# Side-chain swaps in an antibody Fv against a bacterial DUF448 domain-containing protein

Target: MANLKKILRTCIFCKGKFEQKELLRLKCKDKKLSLYDNLGRSFYVCEACILKFQTMNEKDYKKYEKPLCKECKNKDEYVIQLKEILTDVRYSKSL

Starting Fv: VH: QVQLVQSGAEVKKPGASVKVSCKAFGYTFTSHAIHWVRQAPGQGLEWVGWIEPRFGIINYAQKFQGRVTMTRDTSISTAYMELSRLRSDDTAVYYCARRVGLDWILGIWGQGTMVTVSS VL: DIQMTQSPSSVSASVGDRVTIACRASESISKFLNWYQQRPGKAPQLLIYAASNLLSGVPSRFSGSGSGTDFTLTINSLQPEDFATYYCQQAYTVTFTFGGGTKLEIK

In silico complex, binder last:
Amino acid sequence: MANLKKILRTCIFCKGKFEQKELLRLKCKDKKLSLYDNLGRSFYVCEACILKFQTMNEKDYKKYEKPLCKECKNKDEYVIQLKEILTDVRYSKSL
Amino acid sequence: QVQLVQSGAEVKKPGASVKVSCKAFGYTFTSHAIHWVRQAPGQGLEWVGWIEPRFGIINYAQKFQGRVTMTRDTSISTAYMELSRLRSDDTAVYYCARRVGLDWILGIWGQGTMVTVSS
Amino acid sequence: DIQMTQSPSSVSASVGDRVTIACRASESISKFLNWYQQRPGKAPQLLIYAASNLLSGVPSRFSGSGSGTDFTLTINSLQPEDFATYYCQQAYTVTFTFGGGTKLEIK
Repeated sequence: MANLKKILRTCIFCKGKFEQKELLRLKCKDKKLSLYDNLGRSFYVCEACILKFQTMNEKDYKKYEKPLCKECKNKDEYVIQLKEILTDVRYSKSL
Repeated sequence: QVQLVQSGAEVKKPGASVKVSCKAFGYTFTSHAIHWVRQAPGQGLEWVGWIEPRFGIINYAQKFQGRVTMTRDTSISTAYMELSRLRSDDTAVYYCARRVGLDWILGIWGQGTMVTVSS
Repeated sequence: DIQMTQSPSSVSASVGDRVTIACRASESISKFLNWYQQRPGKAPQLLIYAASNLLSGVPSRFSGSGSGTDFTLTINSLQPEDFATYYCQQAYTVTFTFGGGTKLEIK
């Protein structure tokens, strides 16, 4: 019998496993955070962590900065870059 | 297949509280926030807030801050909205809704729960 | 919170007419505006996202435009099923705000 395989990926913040289609897919391009462009290495963030980030106080920003710096292998203001991406994001799939 | 099913109509007196439920079907409940939107008879849509069910993170519209409490039970895939100190102008249909993707698009809606507040 | 102002609050029109509904945000929301249709007794349904993108299955007679603070929904050649209430909603922040609605009535 054929099994429908779920593609599971790990959120870089909470380490939870989720179906890939339910995750924000990001990359670092030239040491800047950006949406995945179908090229090279990518990483993922779940909706729960995105909402936590969008509603958290500035005092908690470093919780998100360190994992982003690790993924980009660089030090930068990645929390600000993520906020900009989340403001501009359009990736609604078919309904 | 994806569906949100709400609890039945409620009639309440002023000063009471109401708790409306929203049960999710056809998807992993903890993957998406549940929004609550109300509509008074003959009036427009009013966003009440959302709950993110994995961590229990909440965000309420300022108008409802202090009177609304949103909770969930992940074991039965159900979100709840409780509104306290009810007034007659809280009479409305209360909808739960879910985002599609990470846009702020409410693409999936429950059937609505009528809450009537009358003396 | 970002306030959304819709105009007109109601419009009477005939089948075949062209109707334009306006929505204004109290501050720039870029292109992050959604349009919903609500038929009597039903939950709202999404029509347009990101100002101008039609949801799959929405008839091409619907179109949206705008960016910044000023947005429009246009319905070309109205059909009987288009008589409903239409809402804009800003999608720029995590706090949702709807416009007051525009009721489209048959003349």

The site centres on a helical stretch of the target, E47 to T55, flanked by F18 and L24 and by the C-terminal segment from T87 onward. The Fv's heavy chain (HC) covers most of this stretch, while its light chain (LC) reaches Q54 and the C-terminal segment. Residues are numbered sequentially along each chain, not by an antibody scheme.

All structures and binding effects here are inferred by computation, not observed. Each variant is compared with the reference, meaning the best design so far.

## 1. HC I57L with LC T93N

Is the HC I57L/LC T93N variant predicted to bind the target more strongly?

Yes, it is predicted to bind more strongly. HC L57 rests against target K52 as isoleucine did, and LC 93 has no lasting target contact in either form. HC L102 loses contact with target E47 and I50. These changes do not explain the gain, and neither swap can be credited alone. Both enter the reference.

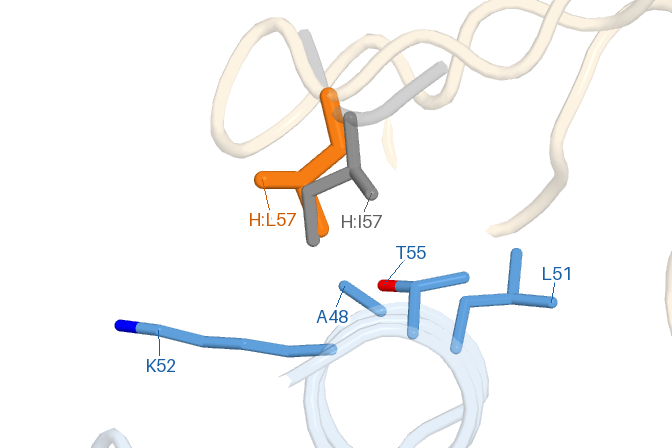
HC I57L beside target A48, L51, K52 and T55, with the old side chain gray, the new one orange and target residues blue. Dashes in these pictures mark polar contacts in a single prediction; some don't hold up in repeat predictions, and the text doesn't count them.

## 2. HC E52V with LC Y92W

Does HC E52V/LC Y92W render the Fv less effective at binding?

Yes, it is predicted to be less effective. In the reference, HC E52 lies against target A48 and L51, and LC Y92 grazes target T87 and R90. The variant cannot be placed reliably on the target, so the branched valine, the larger tryptophan or both could be responsible.

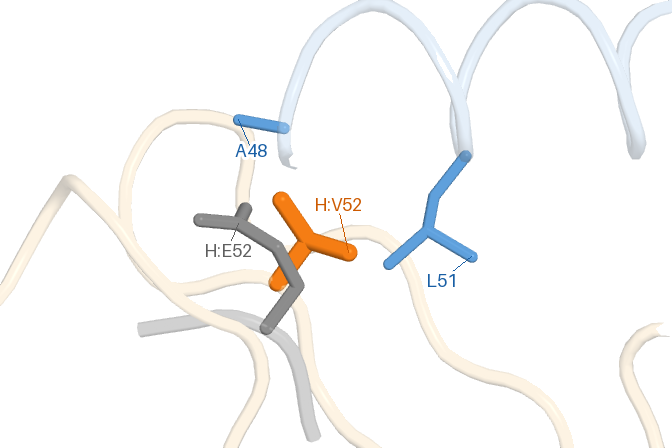
HC E52V beside target A48 and L51.

## 3. HC D103G

How would you characterise the impact of HC D103G on the bound state?

The modelled bound state is essentially unaltered. The aspartate only brushes target R90 and S92, and glycine makes no lasting contact. Despite the nearby arginine, this acid seems to contribute little. The reference stays.

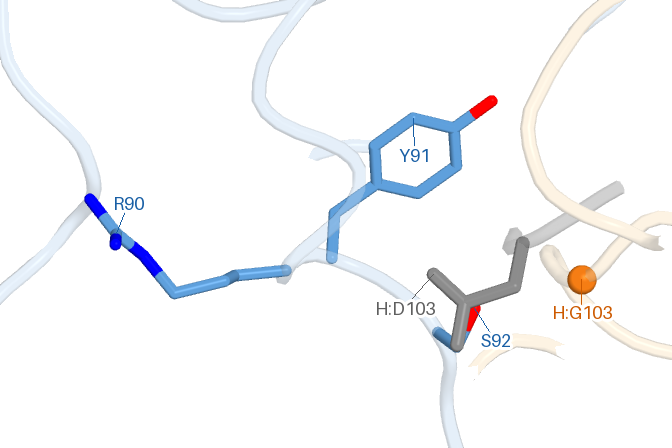
HC D103G near target R90, Y91 and S92.

## 4. HC A33H

Is the HC A33H variant predicted to bind more strongly?

No, it is expected to bind far more weakly. HC A33 hydrogen-bonds to target E47 through its backbone, which requires a close approach. The variant has no dependable pose, but an imidazole ring plausibly crowds a space that suits a methyl group.

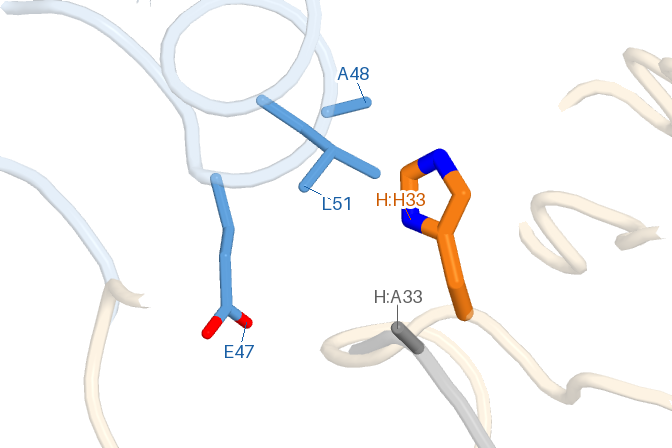
HC A33H beside target E47, A48 and L51.

## 5. HC R54E

Does HC R54E make the Fv a less effective binder?

Yes, far less effective by prediction. HC R54, in CDR-H2, lies against target C14, F18 and A48, whereas the glutamate variant finds no convincing placement. A negative charge may be unwelcome on a target face that already carries E19, E22 and E47.

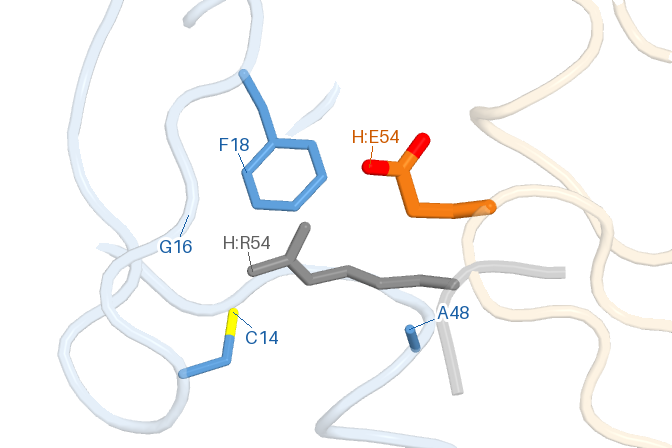
HC R54E near target C14, G16, F18 and A48.

## 6. HC R54N with LC A91H

What does HC R54N/LC A91H do to the bound state?

Its computed stability is about the same. HC N54 keeps target A48 but no longer reaches C14 or F18. The backbone hydrogen bond from LC 91 to target R90 disappears, as does the contact between LC F32 and that arginine. HC R54 thus seems dispensable, although one swap could mask the other. Neither is kept.

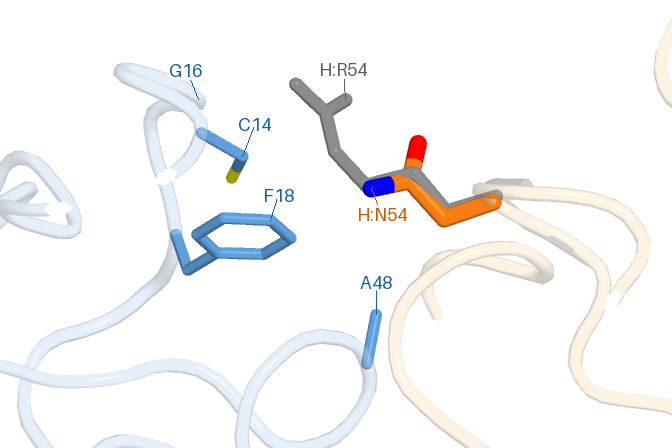
HC R54N near target C14, G16, F18 and A48.

## 7. HC H32L

Is HC H32L predicted to strengthen binding?

No, predicted binding is weaker. HC H32 touches target E22 and E47 and hydrogen-bonds to the latter. Leucine only skims E47, and CDR-H2 also loses contacts with target C14 and C49. These acidic neighbours probably favor a hydrogen-bonding ring over a hydrocarbon.

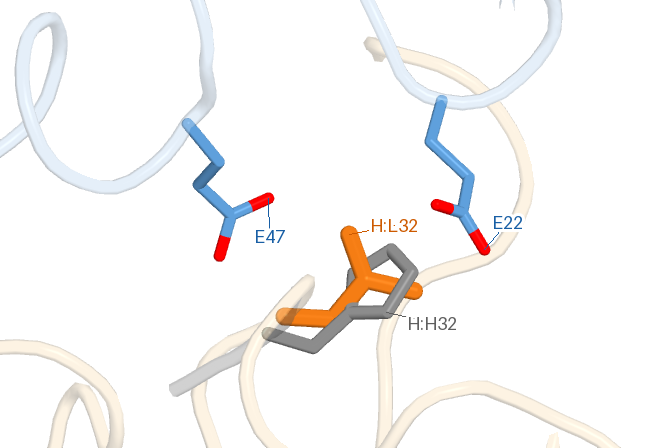
HC H32L beside target E22 and E47.

## 8. HC R54H

Does HC R54H render the Fv less effective at binding?

No, it is predicted to be more effective, and the swap joins the reference. Histidine keeps target F18 and A48 while giving up C14, and HC S31 gains a contact with target E22. A compact ring may fit against F18 better than a long, flexible arginine. Since histidine is mostly neutral, the glutamate result more likely reflects added negative charge than lost positive charge.

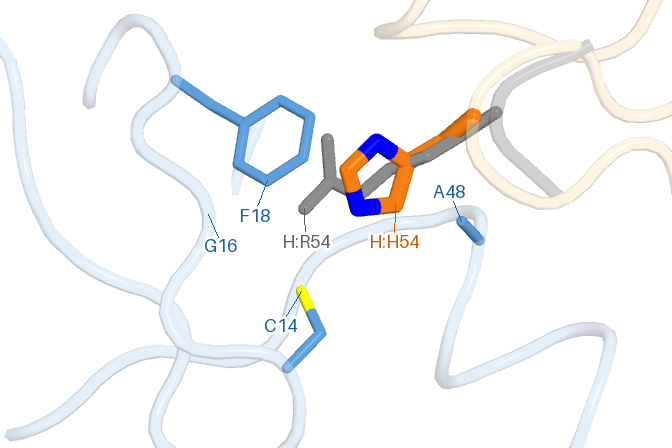
HC R54H near target C14, G16, F18 and A48.

## 9. HC R99S

How would you characterise the impact of HC R99S on the bound state?

The modelled bound state is greatly destabilised. HC R99, in CDR-H3, forms a salt bridge with target E47. Serine has neither the charge nor the reach to replace it, and the variant has no reliable pose. This ion pair appears to be an anchor.

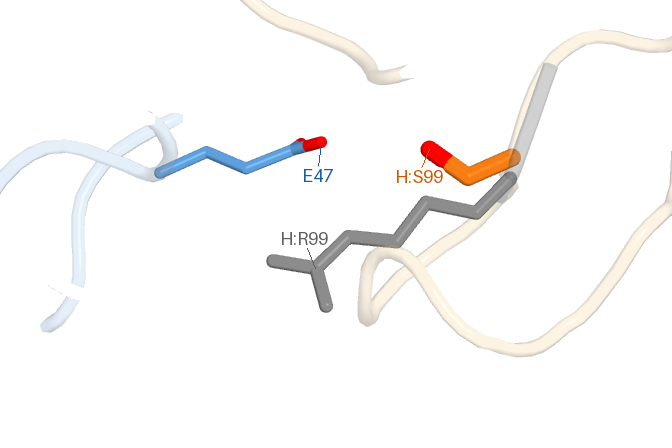
HC R99S, laid onto the reference pose, beside target E47.

## 10. HC I105L

Is the HC I105L variant predicted to bind more strongly?

No, it appears comparable and is not kept. Isoleucine touches target L95, whereas leucine only grazes S92. LC L55 also loses target L95, while LC Y92 gains target T87. These peripheral changes may be minor or may cancel.

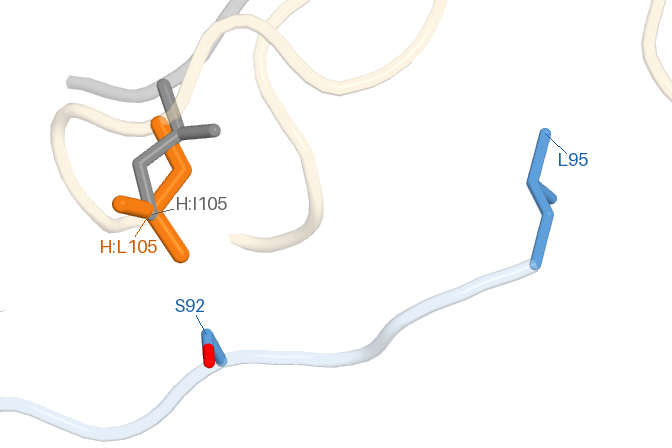
HC I105L near target S92 and L95.

## 11. HC F55I

Does HC F55I make the Fv less effective at binding?

Yes, it is expected to be less effective. HC F55 spans target C14, A48, C49 and K52. Isoleucine keeps A48 and K52 but misses both cysteines, probably because it is shorter and branches near the backbone. Elsewhere, HC V100 and LC L55 lose target L95.

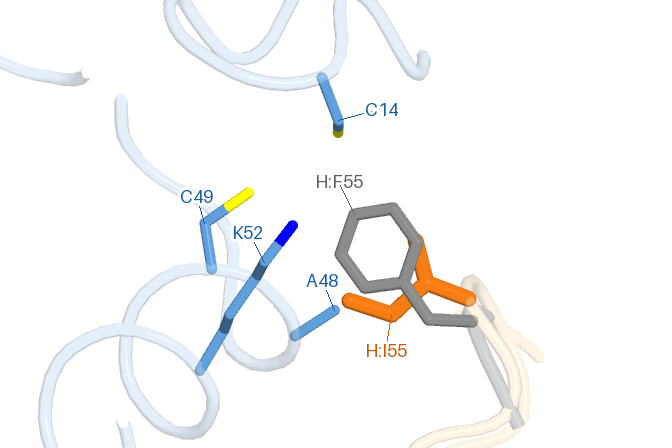
HC F55I beside target C14, A48, C49 and K52.

## 12. LC F32W

How does LC F32W affect the bound state?

The bound state is predicted to be stabilised, and the swap enters the reference. LC F32, in CDR-L1, contacts target T87, R90 and Y91. Tryptophan covers T87, D88 and R90 and hydrogen-bonds to the backbone of T87. Its indole NH is a donor that phenylalanine lacks, which plausibly explains the gain even though HC V100 loses target L95.

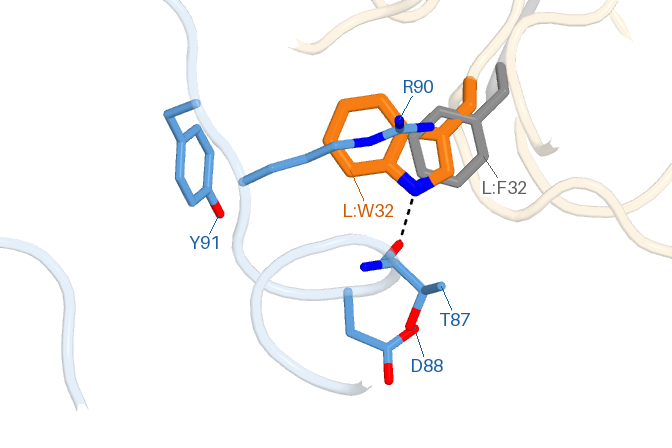
LC F32W beside target T87, D88, R90 and Y91.

## 13. LC L55F

Is LC L55F predicted to strengthen binding?

No, predicted binding is comparable. Both side chains rest against L95, the target's last residue. A chain end that is likely to be mobile may offer little extra grip to a larger ring. Leucine stays.

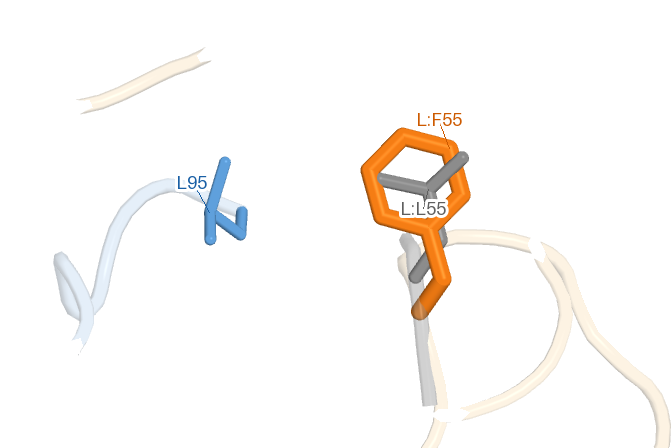
LC L55F beside target L95.

## 14. HC F55M

Does HC F55M render the Fv less effective at binding?

No, it is computed to be about equally effective. Methionine keeps target C14 and A48 but loses C49 and K52, and HC H32 packs less closely against target E47. Unlike isoleucine, methionine still reaches C14, suggesting that hydrophobic reach matters more than aromaticity. The reference keeps phenylalanine.

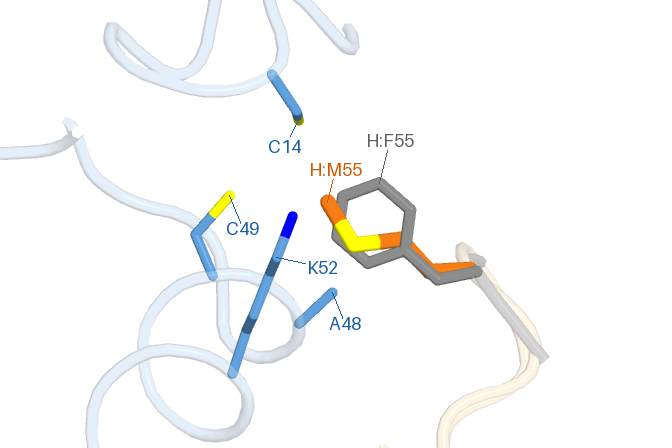
HC F55M beside target C14, A48, C49 and K52.

## 15. HC H54T/F55Q

How would you characterise the impact of HC H54T/F55Q on the bound state?

The modelled bound state is strongly destabilised. Threonine loses target F18 and only brushes A48. Glutamine trades the broad packing of phenylalanine for a hydrogen bond to target K52, and HC L102 shifts from target L24 to Y91. The polar contact seems a poor replacement for the two rings, though the cost cannot be divided between the swaps.

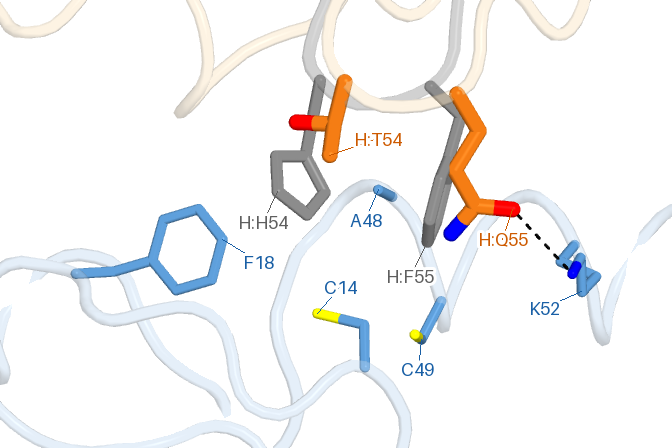
HC H54T/F55Q near target C14, F18, A48, C49 and K52.

## 16. HC E52N/W104R

Is the HC E52N/W104R variant predicted to bind more strongly?

No, it is expected to bind far more weakly. HC E52 and W104 both meet target L51, with E52 also touching A48. The variant yields no trustworthy pose. Replacing an indole with a charged group beside a leucine is a plausible cause, but neither swap is tested alone.

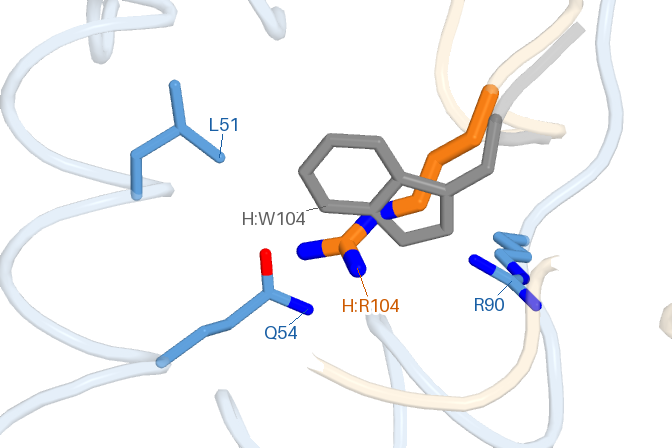
HC W104R, laid onto the reference pose, near target L51, Q54 and R90.

## 17. HC L102I

Does HC L102I make the Fv a less effective binder?

No, it is predicted to be about as effective. Isoleucine preserves the contact with target L24 and adds Y91 without evident benefit. The position seems to accept either aliphatic shape, and leucine stays.

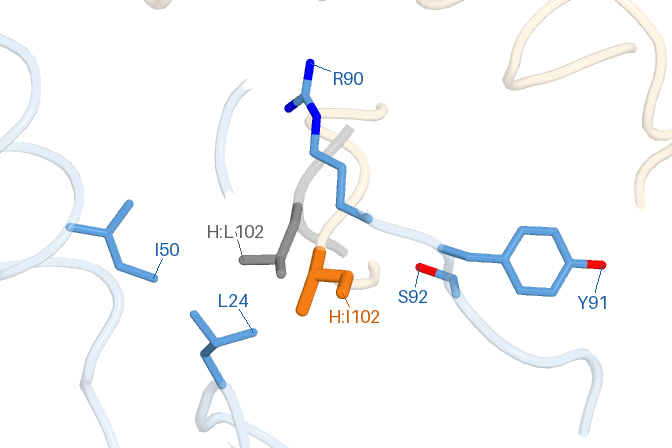
HC L102I near target L24, I50, R90, Y91 and S92.

## 18. HC G101E

What does HC G101E do to the bound state?

The bound state is predicted to be greatly destabilised. HC G101 has no lasting target contact and the variant cannot be placed reliably, so contacts give no explanation. Glycine may allow a CDR-H3 shape that glutamate disfavors, or the new charge may be repelled by target E22 and E47.

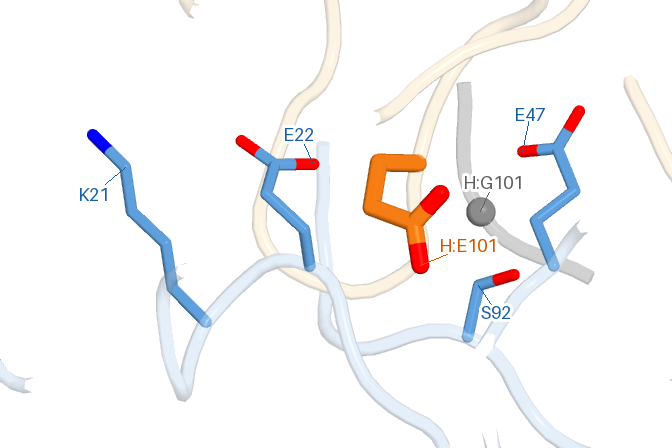
HC G101E, laid onto the reference pose, near target K21, E22, E47 and S92.

## What the target wants from a binder

The best design overall carries HC R54H/I57L and LC F32W/T93N. It is predicted to bind far better than the starting Fv, with moderate confidence in the modelled interface.

Final Fv: VH: QVQLVQSGAEVKKPGASVKVSCKAFGYTFTSHAIHWVRQAPGQGLEWVGWIEPHFGLINYAQKFQGRVTMTRDTSISTAYMELSRLRSDDTAVYYCARRVGLDWILGIWGQGTMVTVSS VL: DIQMTQSPSSVSASVGDRVTIACRASESISKWLNWYQQRPGKAPQLLIYAASNLLSGVPSRFSGSGSGTDFTLTINSLQPEDFATYYCQQAYNVTFTFGGGTKLEIK

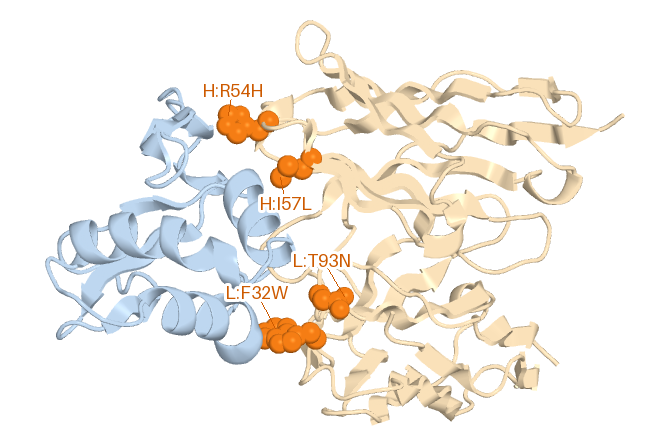
The final complex, with the target pale blue, the Fv pale orange and the side chains that differ from the start as orange spheres.

The predictions favor a binder built around target E47, with a salt bridge from HC R99, a side-chain hydrogen bond from HC H32 and a backbone hydrogen bond from the small HC A33. Beside this anchor, they favor histidine at HC 54 against target F18 and A48, and a far-reaching hydrophobic side chain at HC 55, phenylalanine or methionine, against target C14. HC W50, E52 and W104 cover target L51, though their separate contributions are untested. At LC 32, tryptophan is preferred, both packing against the target and hydrogen-bonding to the backbone of T87.

The predictions tolerate conservative swaps at HC 102, HC 105 and LC 55, and loss of the acid at HC 103. They disfavor glutamate at HC 54 or 101, bulk at HC 33, a short branched side chain at HC 55, polar non-aromatic residues at HC 54 and 55 together, and removal of the side chains that bond to target E47.